The target was a Rhizobium protein of the vicinal oxygen chelate (VOC) family. Its binding site centred on a helix rich in small and nonpolar residues, with charged side chains around its edges.

Target sequence: MTDQKPKLVGLNHIALEVGDVDEALRFYGKIFSFELRGTHSDDTGSLEIAFIDMGDQFLAMSRGRSQSPDTSRHFGLVVDDRSGVMALAVAAGATVLDGRPFNFLDPWGNHVEVVEYRDVQFTKSTTVLNASAFGGRRATRRGHKWPQRDSFDPRGRGRGDGKRAAPGACHCP

The starting minibinder, 81 residues long, had the sequence: MSEEREVLNSEGMSERAREAVKGLEDEELFNFLKVQLGPELSDEEIEQLVRDIKSGRARVKRVREVEEGRKVRLEAEIERV

Modelled complex:
């Protein structure tokens, strides 16, 4: 009956294509506060993929975008202050789109919609909550920070300031 | 679904947006001001405003959300110090 099919329990990630991963991390870092879950580099040491941590979800950014700007596809990010995101996105050079609550294109044409917690239309279902309770937790993995990217400085100015071990600014060389 | 989503009721004074704008670099501040003031001010006038803000002769006094039909935009008020 209703219990015979596997259950769909949540969204795990969105994957974006960006032109350059370092530039994308700078762009998004000018707008949002986040930690990296991890990165992957090619044989030359250039970033190929970065993962932005959002707890049980993540945002993946892969190098290389050949597609036109999004026309109908978009995804929503939940934030704690939409007005702050609006100001910072404009300042970072985002292309602001019409439409509520707030929509923009990043430099590579990815369409981002920004939603505040109070605008979240749905909470987790009882099914998802029950699966989470029995699925085991790696709370340390949710809070796990990759040693090389404790905190990404979106401006790049921190590169010359200090050592990776600095609390909250470990890449302030 | 509603294309007529209720605009948020809060008259959107955003202290966090105002504080965030204080931390902007020159180019970022220019971009922000250009969106707010571009129809009324030339790029050169906006560049001068950026310099005035960075030197402490002016500041962004308020940032708030303004509802305009189906759009929500930011409005920034600048004052001389």
């Amino acid at each position: 009956m209703t219990d015979q099919k596997p259950k769909l329990v949540g969204l795990n990630h969105i994957a974006l294509e960006v032109g350059d991963v370092d530039e994308a991390l700078r762009f998004y870092g000018k707008i949002f506060s986040f930690e990296l879950r991890g990165t992957h580099s090619d044989d030359t040491g250039s970033l190929e993929i970065a993962f932005i941590d959002m707890g049980d979800q993540f945002l993946a950014m892969s190098r290389g975008r050949s597609q036109s700007p999004d026309t109908s596809r978009h995804f929503g990010l939940v934030v704690d202050d939409r007005s702050g995101v609006m100001a910072l996105a404009v300042a970072a050079g985002a292309t602001v789109l019409d439409g509520r609550p707030f929509n923009f294109l990043d430099p590579w044409g990815n369409h981002v919609e920004v939603v505040e917690y109070r605008d979240v239309q749905f909470t987790k279902s009882t099914t998802v909550l029950n699966a989470s309770a029995f699925g085991g937790r790696r709370a340390t993995r949710r809070g796990h920070k990759w040693p090389q990217r404790d905190s990404f400085d979106p401006r790049g100015r921190g590169r010359g300031d200090g050592k990776r071990a600095a609390p909250g600014a470990c890449h302030c060389p | 679904m509603s294309e007529e989503r209720e605009v948020l009721n809060s008259e959107g004074m955003s202290e966090r947006a105002r504080e965030a704008v204080k931390g902007l670099e020159d180019e970022e501040l220019f971009n922000f001001l250009k969106v707010q003031l571009g129809p009324e001010l030339s790029d050169e006038e906006i560049e001068q405003l950026v310099r005035d803000i960075k030197s402490g002769r002016a500041r962004v006094k308020r940032v708030r959300e303004v509802e305009e039909g189906r759009k929500v935009r930011l409005e920034a008020e600048i004052e001389r110090v």

All structures and binding outcomes described here were computed predictions, not measurements.

In the starting model, binder residues Ala17, Ala20, Leu24, Phe32, Val35 and Leu74 covered the target helix from Ser83 to Ala91, and binder Asn31 hydrogen-bonded to the backbone of target Ala91. Salt bridges joined binder Arg16 to target Asp80 and Asp81, binder Glu28 to target Lys30, binder Glu65 to target Arg82, and binder Lys71 to target Asp98. Each design was made by mutating the best binder so far, termed the reference.

The first design carried p.Leu8Tyr and was predicted to bind about as well as the starting reference. Leu8, in a binder loop, had no persistent contact with the target, and the tyrosine only grazed target Asp80 and Arg118. Such a glancing approach probably buried too little surface to matter, and leucine was retained.

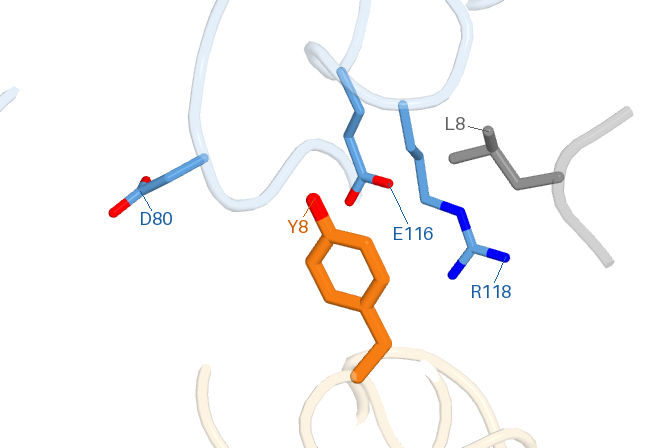
The p.Leu8Tyr mutation, with the old side chain in gray, the new one in orange, and target Asp80, Glu116 and Arg118 in blue. Only one of the repeated predictions is pictured each time, with dashes for its possible hydrogen bonds; the text follows the consensus of the predictions, so the two can differ.

With p.Ala17Tyr, in helix 2, the design came out far behind in the prediction and was dropped. Alanine had rested against target Ser83, whereas the tyrosine variant could not be placed reliably on the target. A likely explanation was that the helices approached closely here, leaving room for a methyl group but not an aromatic ring.

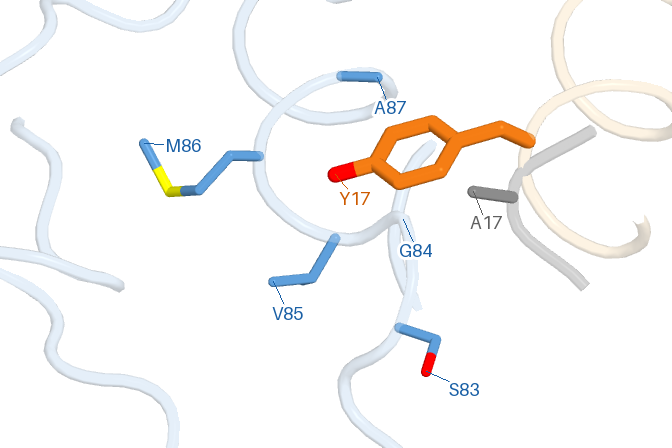
The p.Ala17Tyr mutation beside the target stretch from Ser83 to Ala87.

The pair p.Val7Ala and p.Ser55Ala was predicted to bind better, and both mutations entered the reference. Neither position, in helices 1 and 4 respectively, held a steady contact with the target before or after, so the contacts did not explain the gain. Alanine's preference for helices may have supported the binder's fold, but neither mutation could be credited separately.

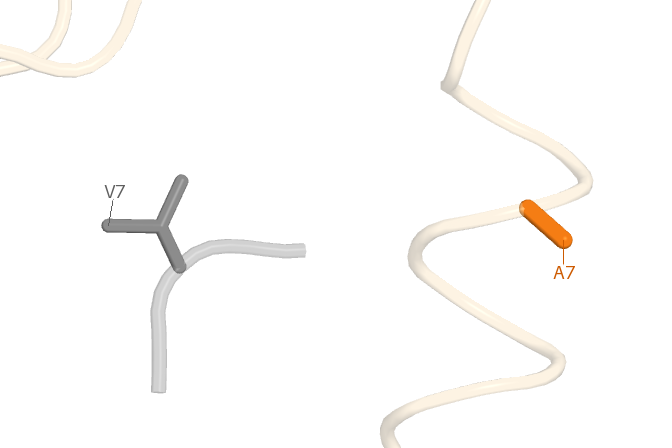
The p.Val7Ala mutation, with no target residue near enough to be drawn.

In helix 3, p.Phe32Thr was expected to hurt binding severely and was rejected. The phenyl ring had lain over target Ala87 and Ala91, whose small side chains suited a broad nonpolar partner. With threonine, no dependable binding arrangement emerged, plausibly because this short, polar residue could not cover the same patch.

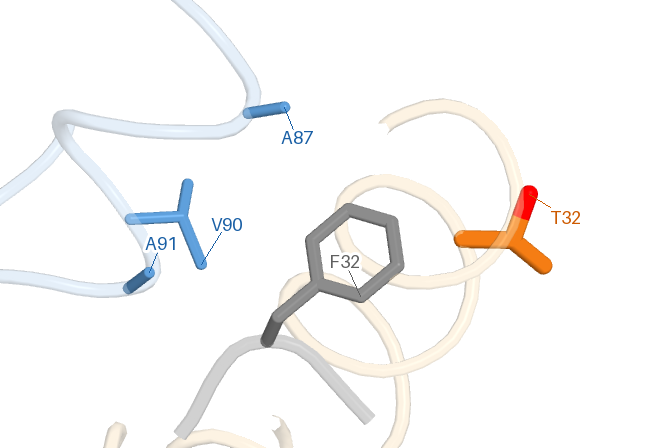
The p.Phe32Thr mutation with target Ala87, Val90 and Ala91.

The strand 2 mutation p.Arg73Val left predicted binding essentially unchanged and was not kept. Both side chains merely brushed target Met86, suggesting that the charge contributed little. The binder shifted and its Arg16 gained a hydrogen bond to the backbone of target Asp80, without a net benefit.

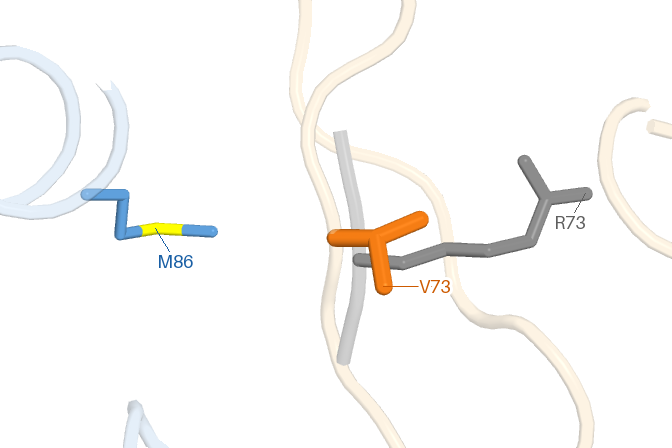
The p.Arg73Val mutation next to target Met86.

A design bearing p.Glu65Ile, in strand 1, was predicted to bind worse and was set aside. In the reference, glutamate formed a salt bridge with target Arg82, hydrogen-bonded to Ser83, and lay against Ser83 and Met86. Isoleucine still touched Ser83 in a shifted complex, but its hydrocarbon side chain could supply neither polar interaction, which probably accounted for the loss.

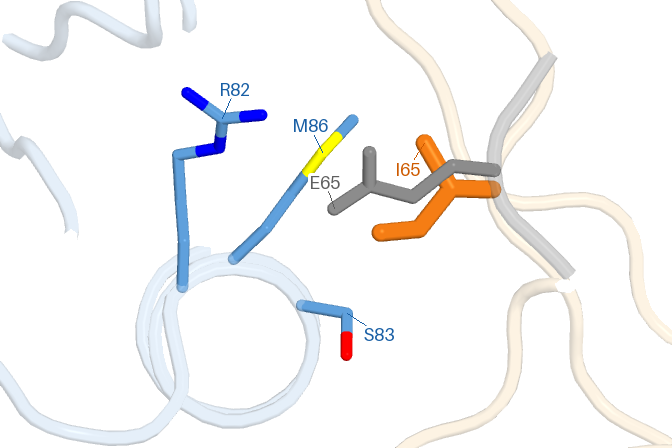
The p.Glu65Ile mutation with target Arg82, Ser83 and Met86.

At the same position, p.Glu65Lys fell far behind the reference in the prediction, so glutamate stayed. No credible complex was obtained. Lysine would have removed the carboxylate that engaged target Arg82 and Ser83 and brought a positive charge near the arginine, potentially turning attraction into repulsion.

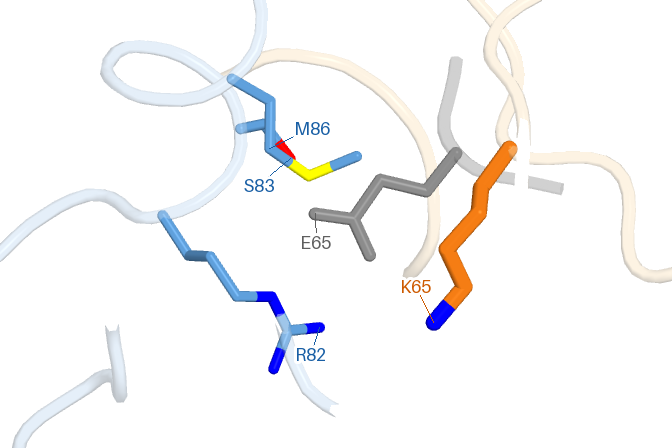
Target Arg82, Ser83 and Met86 around the p.Glu65Lys mutation.

In helix 2, p.Ala20Leu was expected to help binding and was carried forward. Alanine had reached only target Leu88, while leucine also covered Gly84. Glycine's lack of a side chain leaves a hollow on a helix, and the longer nonpolar residue appeared to fill it. As the binder resettled, its Leu74 met target Ser83 and its Phe32 lost contact with target Ala91.

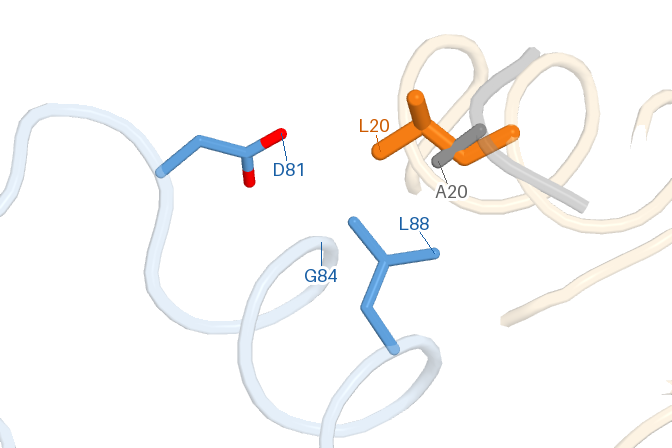
The p.Ala20Leu mutation with target Asp81, Gly84 and Leu88.

Combining p.Phe32Ser with p.Glu65Asp gave a design predicted to bind far worse, and neither was kept. Binder Phe32 had covered target Ala87, and binder Glu65 had engaged target Arg82 and Ser83, but the variant's position on the target was uncertain. Serine removed nonpolar bulk, while aspartate preserved the charge with less reach. Either or both could have been responsible.

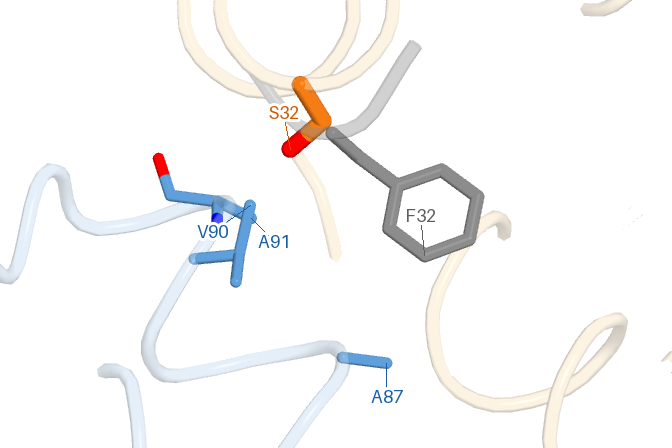
The p.Phe32Ser mutation beside target Ala87, Val90 and Ala91.

The helix 3 mutation p.Gln36Tyr came out behind in the prediction, leaving the reference unchanged. Glutamine had made no lasting contact, whereas tyrosine leaned on target Val90 and the binder moved. Binder Ser14 gained a hydrogen bond to target Asp81, and binder Phe32 and Glu67 met target Ala91 and Arg100, respectively. Binder Arg5 also left the vicinity of the similarly charged target Arg118. However, binder Leu20 lost target Gly84, and binder Glu65 lost its hydrogen bond to target Ser83. These losses along the central helix may have outweighed the gains.

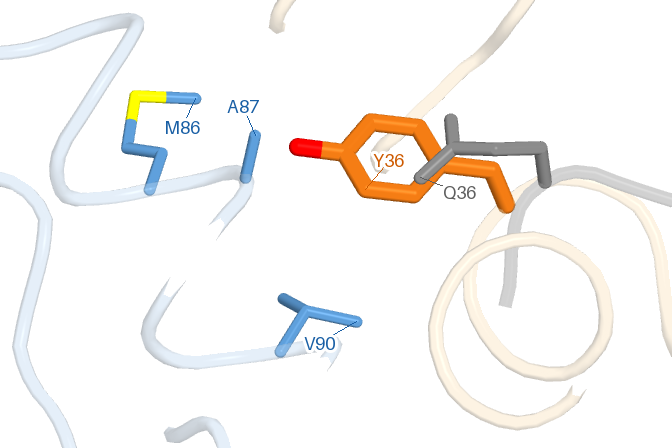
The p.Gln36Tyr mutation with target Met86, Ala87 and Val90.

Together, p.Leu20Gln and p.Glu28Lys were expected to hurt binding greatly, and both were discarded. Binder Leu20 had covered target Gly84 and Leu88, while Glu28, in binder helix 3, had paired with target Lys30 and touched Ala91. The variant yielded no trustworthy complex. A polar amide on a nonpolar patch and a lysine facing another lysine were both plausible causes, which this design could not separate.

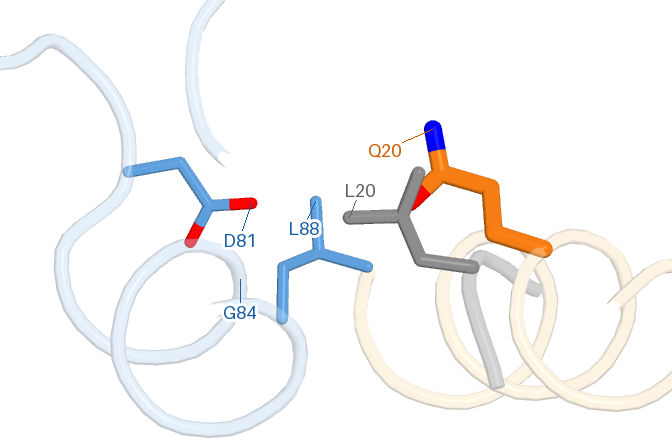
The p.Leu20Gln mutation near target Asp81, Gly84 and Leu88.

With p.Glu3Ser, in helix 1, the design was roughly level with the reference in the prediction and did not replace it. Neither residue engaged the target consistently. Elsewhere, a backbone hydrogen bond formed between binder Arg70 and target Gly99, and binder Arg5 no longer lay near target Arg118, with no evident advantage.

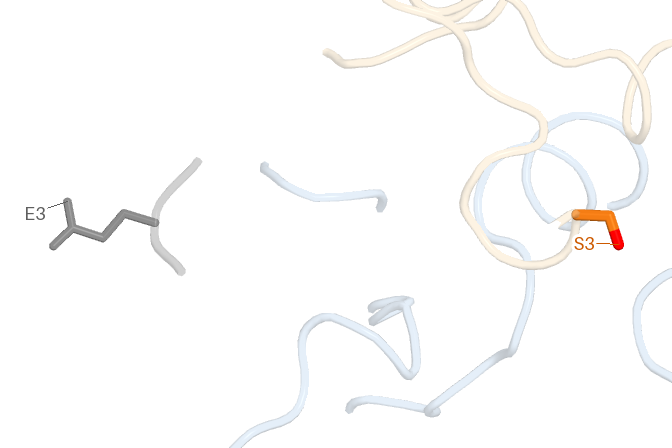
The p.Glu3Ser mutation, with no target residue close enough to show.

The design carrying p.Glu65Ala was predicted to bind far worse and was not pursued. Alanine could not reproduce glutamate's bonds to target Arg82 and Ser83, and the binder's placement became unreliable. Since isoleucine and lysine had also fared worse, loss of the carboxylate seemed costly in itself, even without charge reversal.

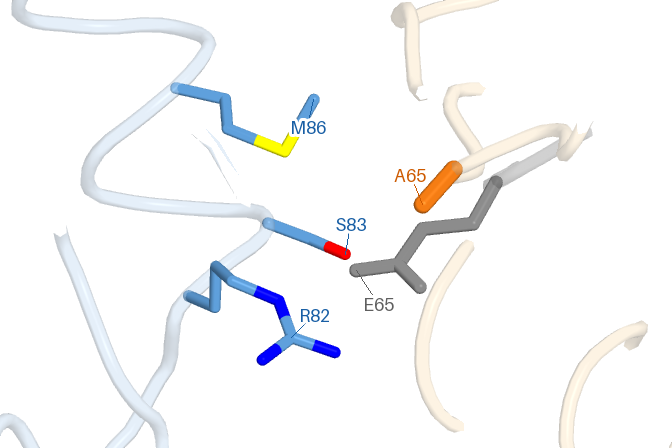
The p.Glu65Ala mutation beside target Arg82, Ser83 and Met86.

Introducing p.Asn31Phe into helix 3 put the design far behind in the prediction, and asparagine was retained. Its amide had hydrogen-bonded to the backbone of target Ala91 while sitting against that residue. No convincing complex was modelled with phenylalanine, which could not donate this bond and may also have crowded the end of the target helix.

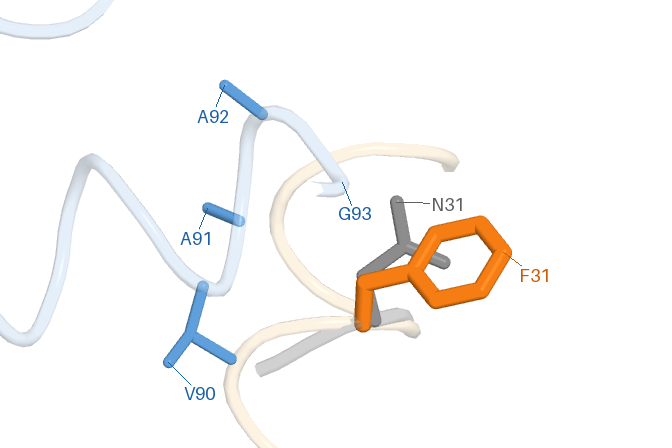
The p.Asn31Phe mutation with target Val90, Ala91, Ala92 and Gly93.

The loop mutation p.Met13Glu came out ahead in the prediction and joined the reference. Neither methionine nor glutamate made a sustained contact with the target, although the binder shifted and its Lys71 ceased to rest against target Asp98. The contacts offered no clear explanation, though glutamate may have suited a solvent-facing loop better than methionine.

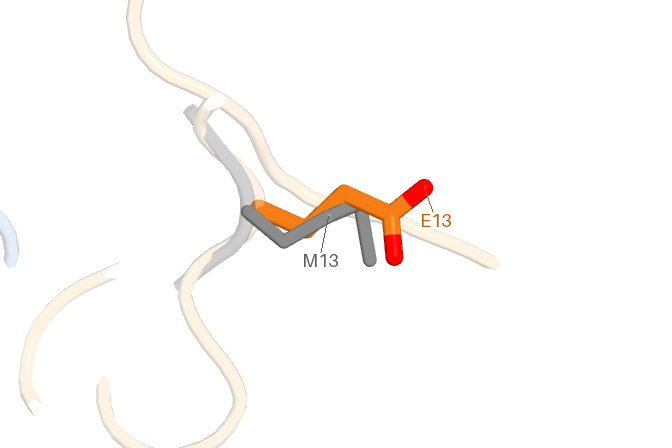
The p.Met13Glu mutation, with no target residue within drawing range.

Nearby, p.Ser10Glu was expected neither to help nor to hurt appreciably, and it was not adopted. The binder moved, but this loop position had no stable target partner with either side chain. Added negative charge in this region therefore did not appear to be a general advantage.

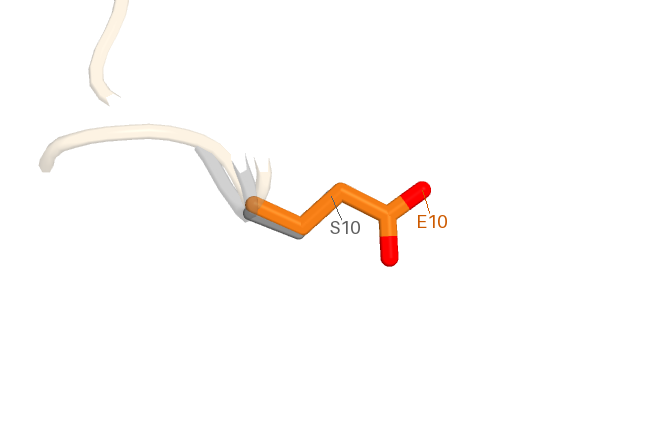
The p.Ser10Glu mutation, with no target residue near enough to appear.

When p.Gln36Tyr was applied to the reference containing Glu13, the design was predicted to bind far better and became the new reference. Where glutamine had lacked a steady partner, tyrosine lay against target Ala87 and Val90 and hydrogen-bonded to the Ala87 backbone, an arrangement suited to a nonpolar ring tipped with a hydroxyl. In the shifted complex, binder Glu65 reached target Phe102, while binder Val72 and Leu74 lost contact with target Met86 and Ala87, respectively. The earlier Tyr36 design differed only in having Met13, which suggested that this loop residue indirectly influenced how well the ring could settle.

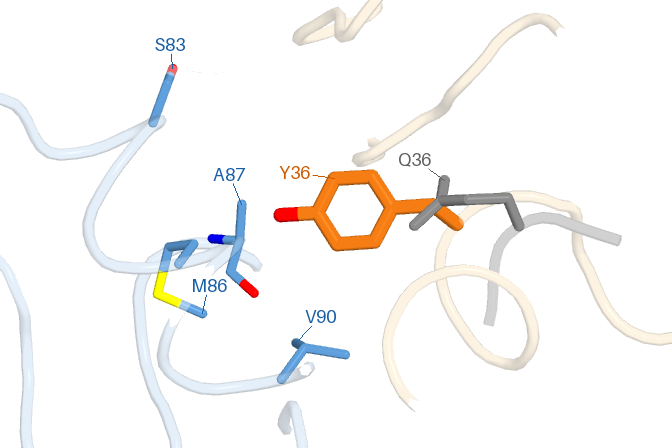
The p.Gln36Tyr mutation with target Ser83, Met86, Ala87 and Val90.

This design was the best overall and was predicted to bind far better than the starting minibinder. It carried p.Val7Ala, p.Met13Glu, p.Ala20Leu, p.Gln36Tyr and p.Ser55Ala.

Final sequence: MSEEREALNSEGESERARELVKGLEDEELFNFLKVYLGPELSDEEIEQLVRDIKAGRARVKRVREVEEGRKVRLEAEIERV

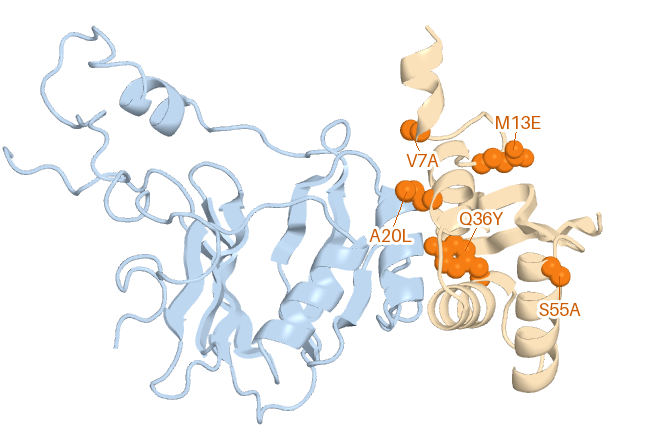
The whole final complex, with the target in pale blue, the binder in pale orange, and side chains that differ from the start as orange spheres.

Overall, the predictions favoured a nonpolar binder face matched in size to the target helix: a small Ala17 against target Ser83, a longer Leu20 over Gly84 and Leu88, and an aromatic Phe32 across Ala87 and Ala91. Tyrosine at binder position 36 was favoured over target Ala87 and Val90, but only alongside binder Glu13. Binder Leu24, Val35, Val72 and Leu74 completed this face and extended it to target Pro101 and Phe102, although they were never mutated.

Around that face, the predictions favoured complementary polar groups, most clearly binder Glu65 for target Arg82 and Ser83, and binder Asn31 for the target Ala91 backbone. Binder Arg16 and Glu28 kept their salt bridges to the target's Asp80–Asp81 pair and Lys30, though neither was tested alone. Changes at peripheral binder positions 3, 8, 10 and 73 made little difference. The predictions argued against a bulky ring at position 17 or 31, a small polar residue at 32, a polar residue at 20 combined with a positive charge at 28, and removal of the carboxylate at 65.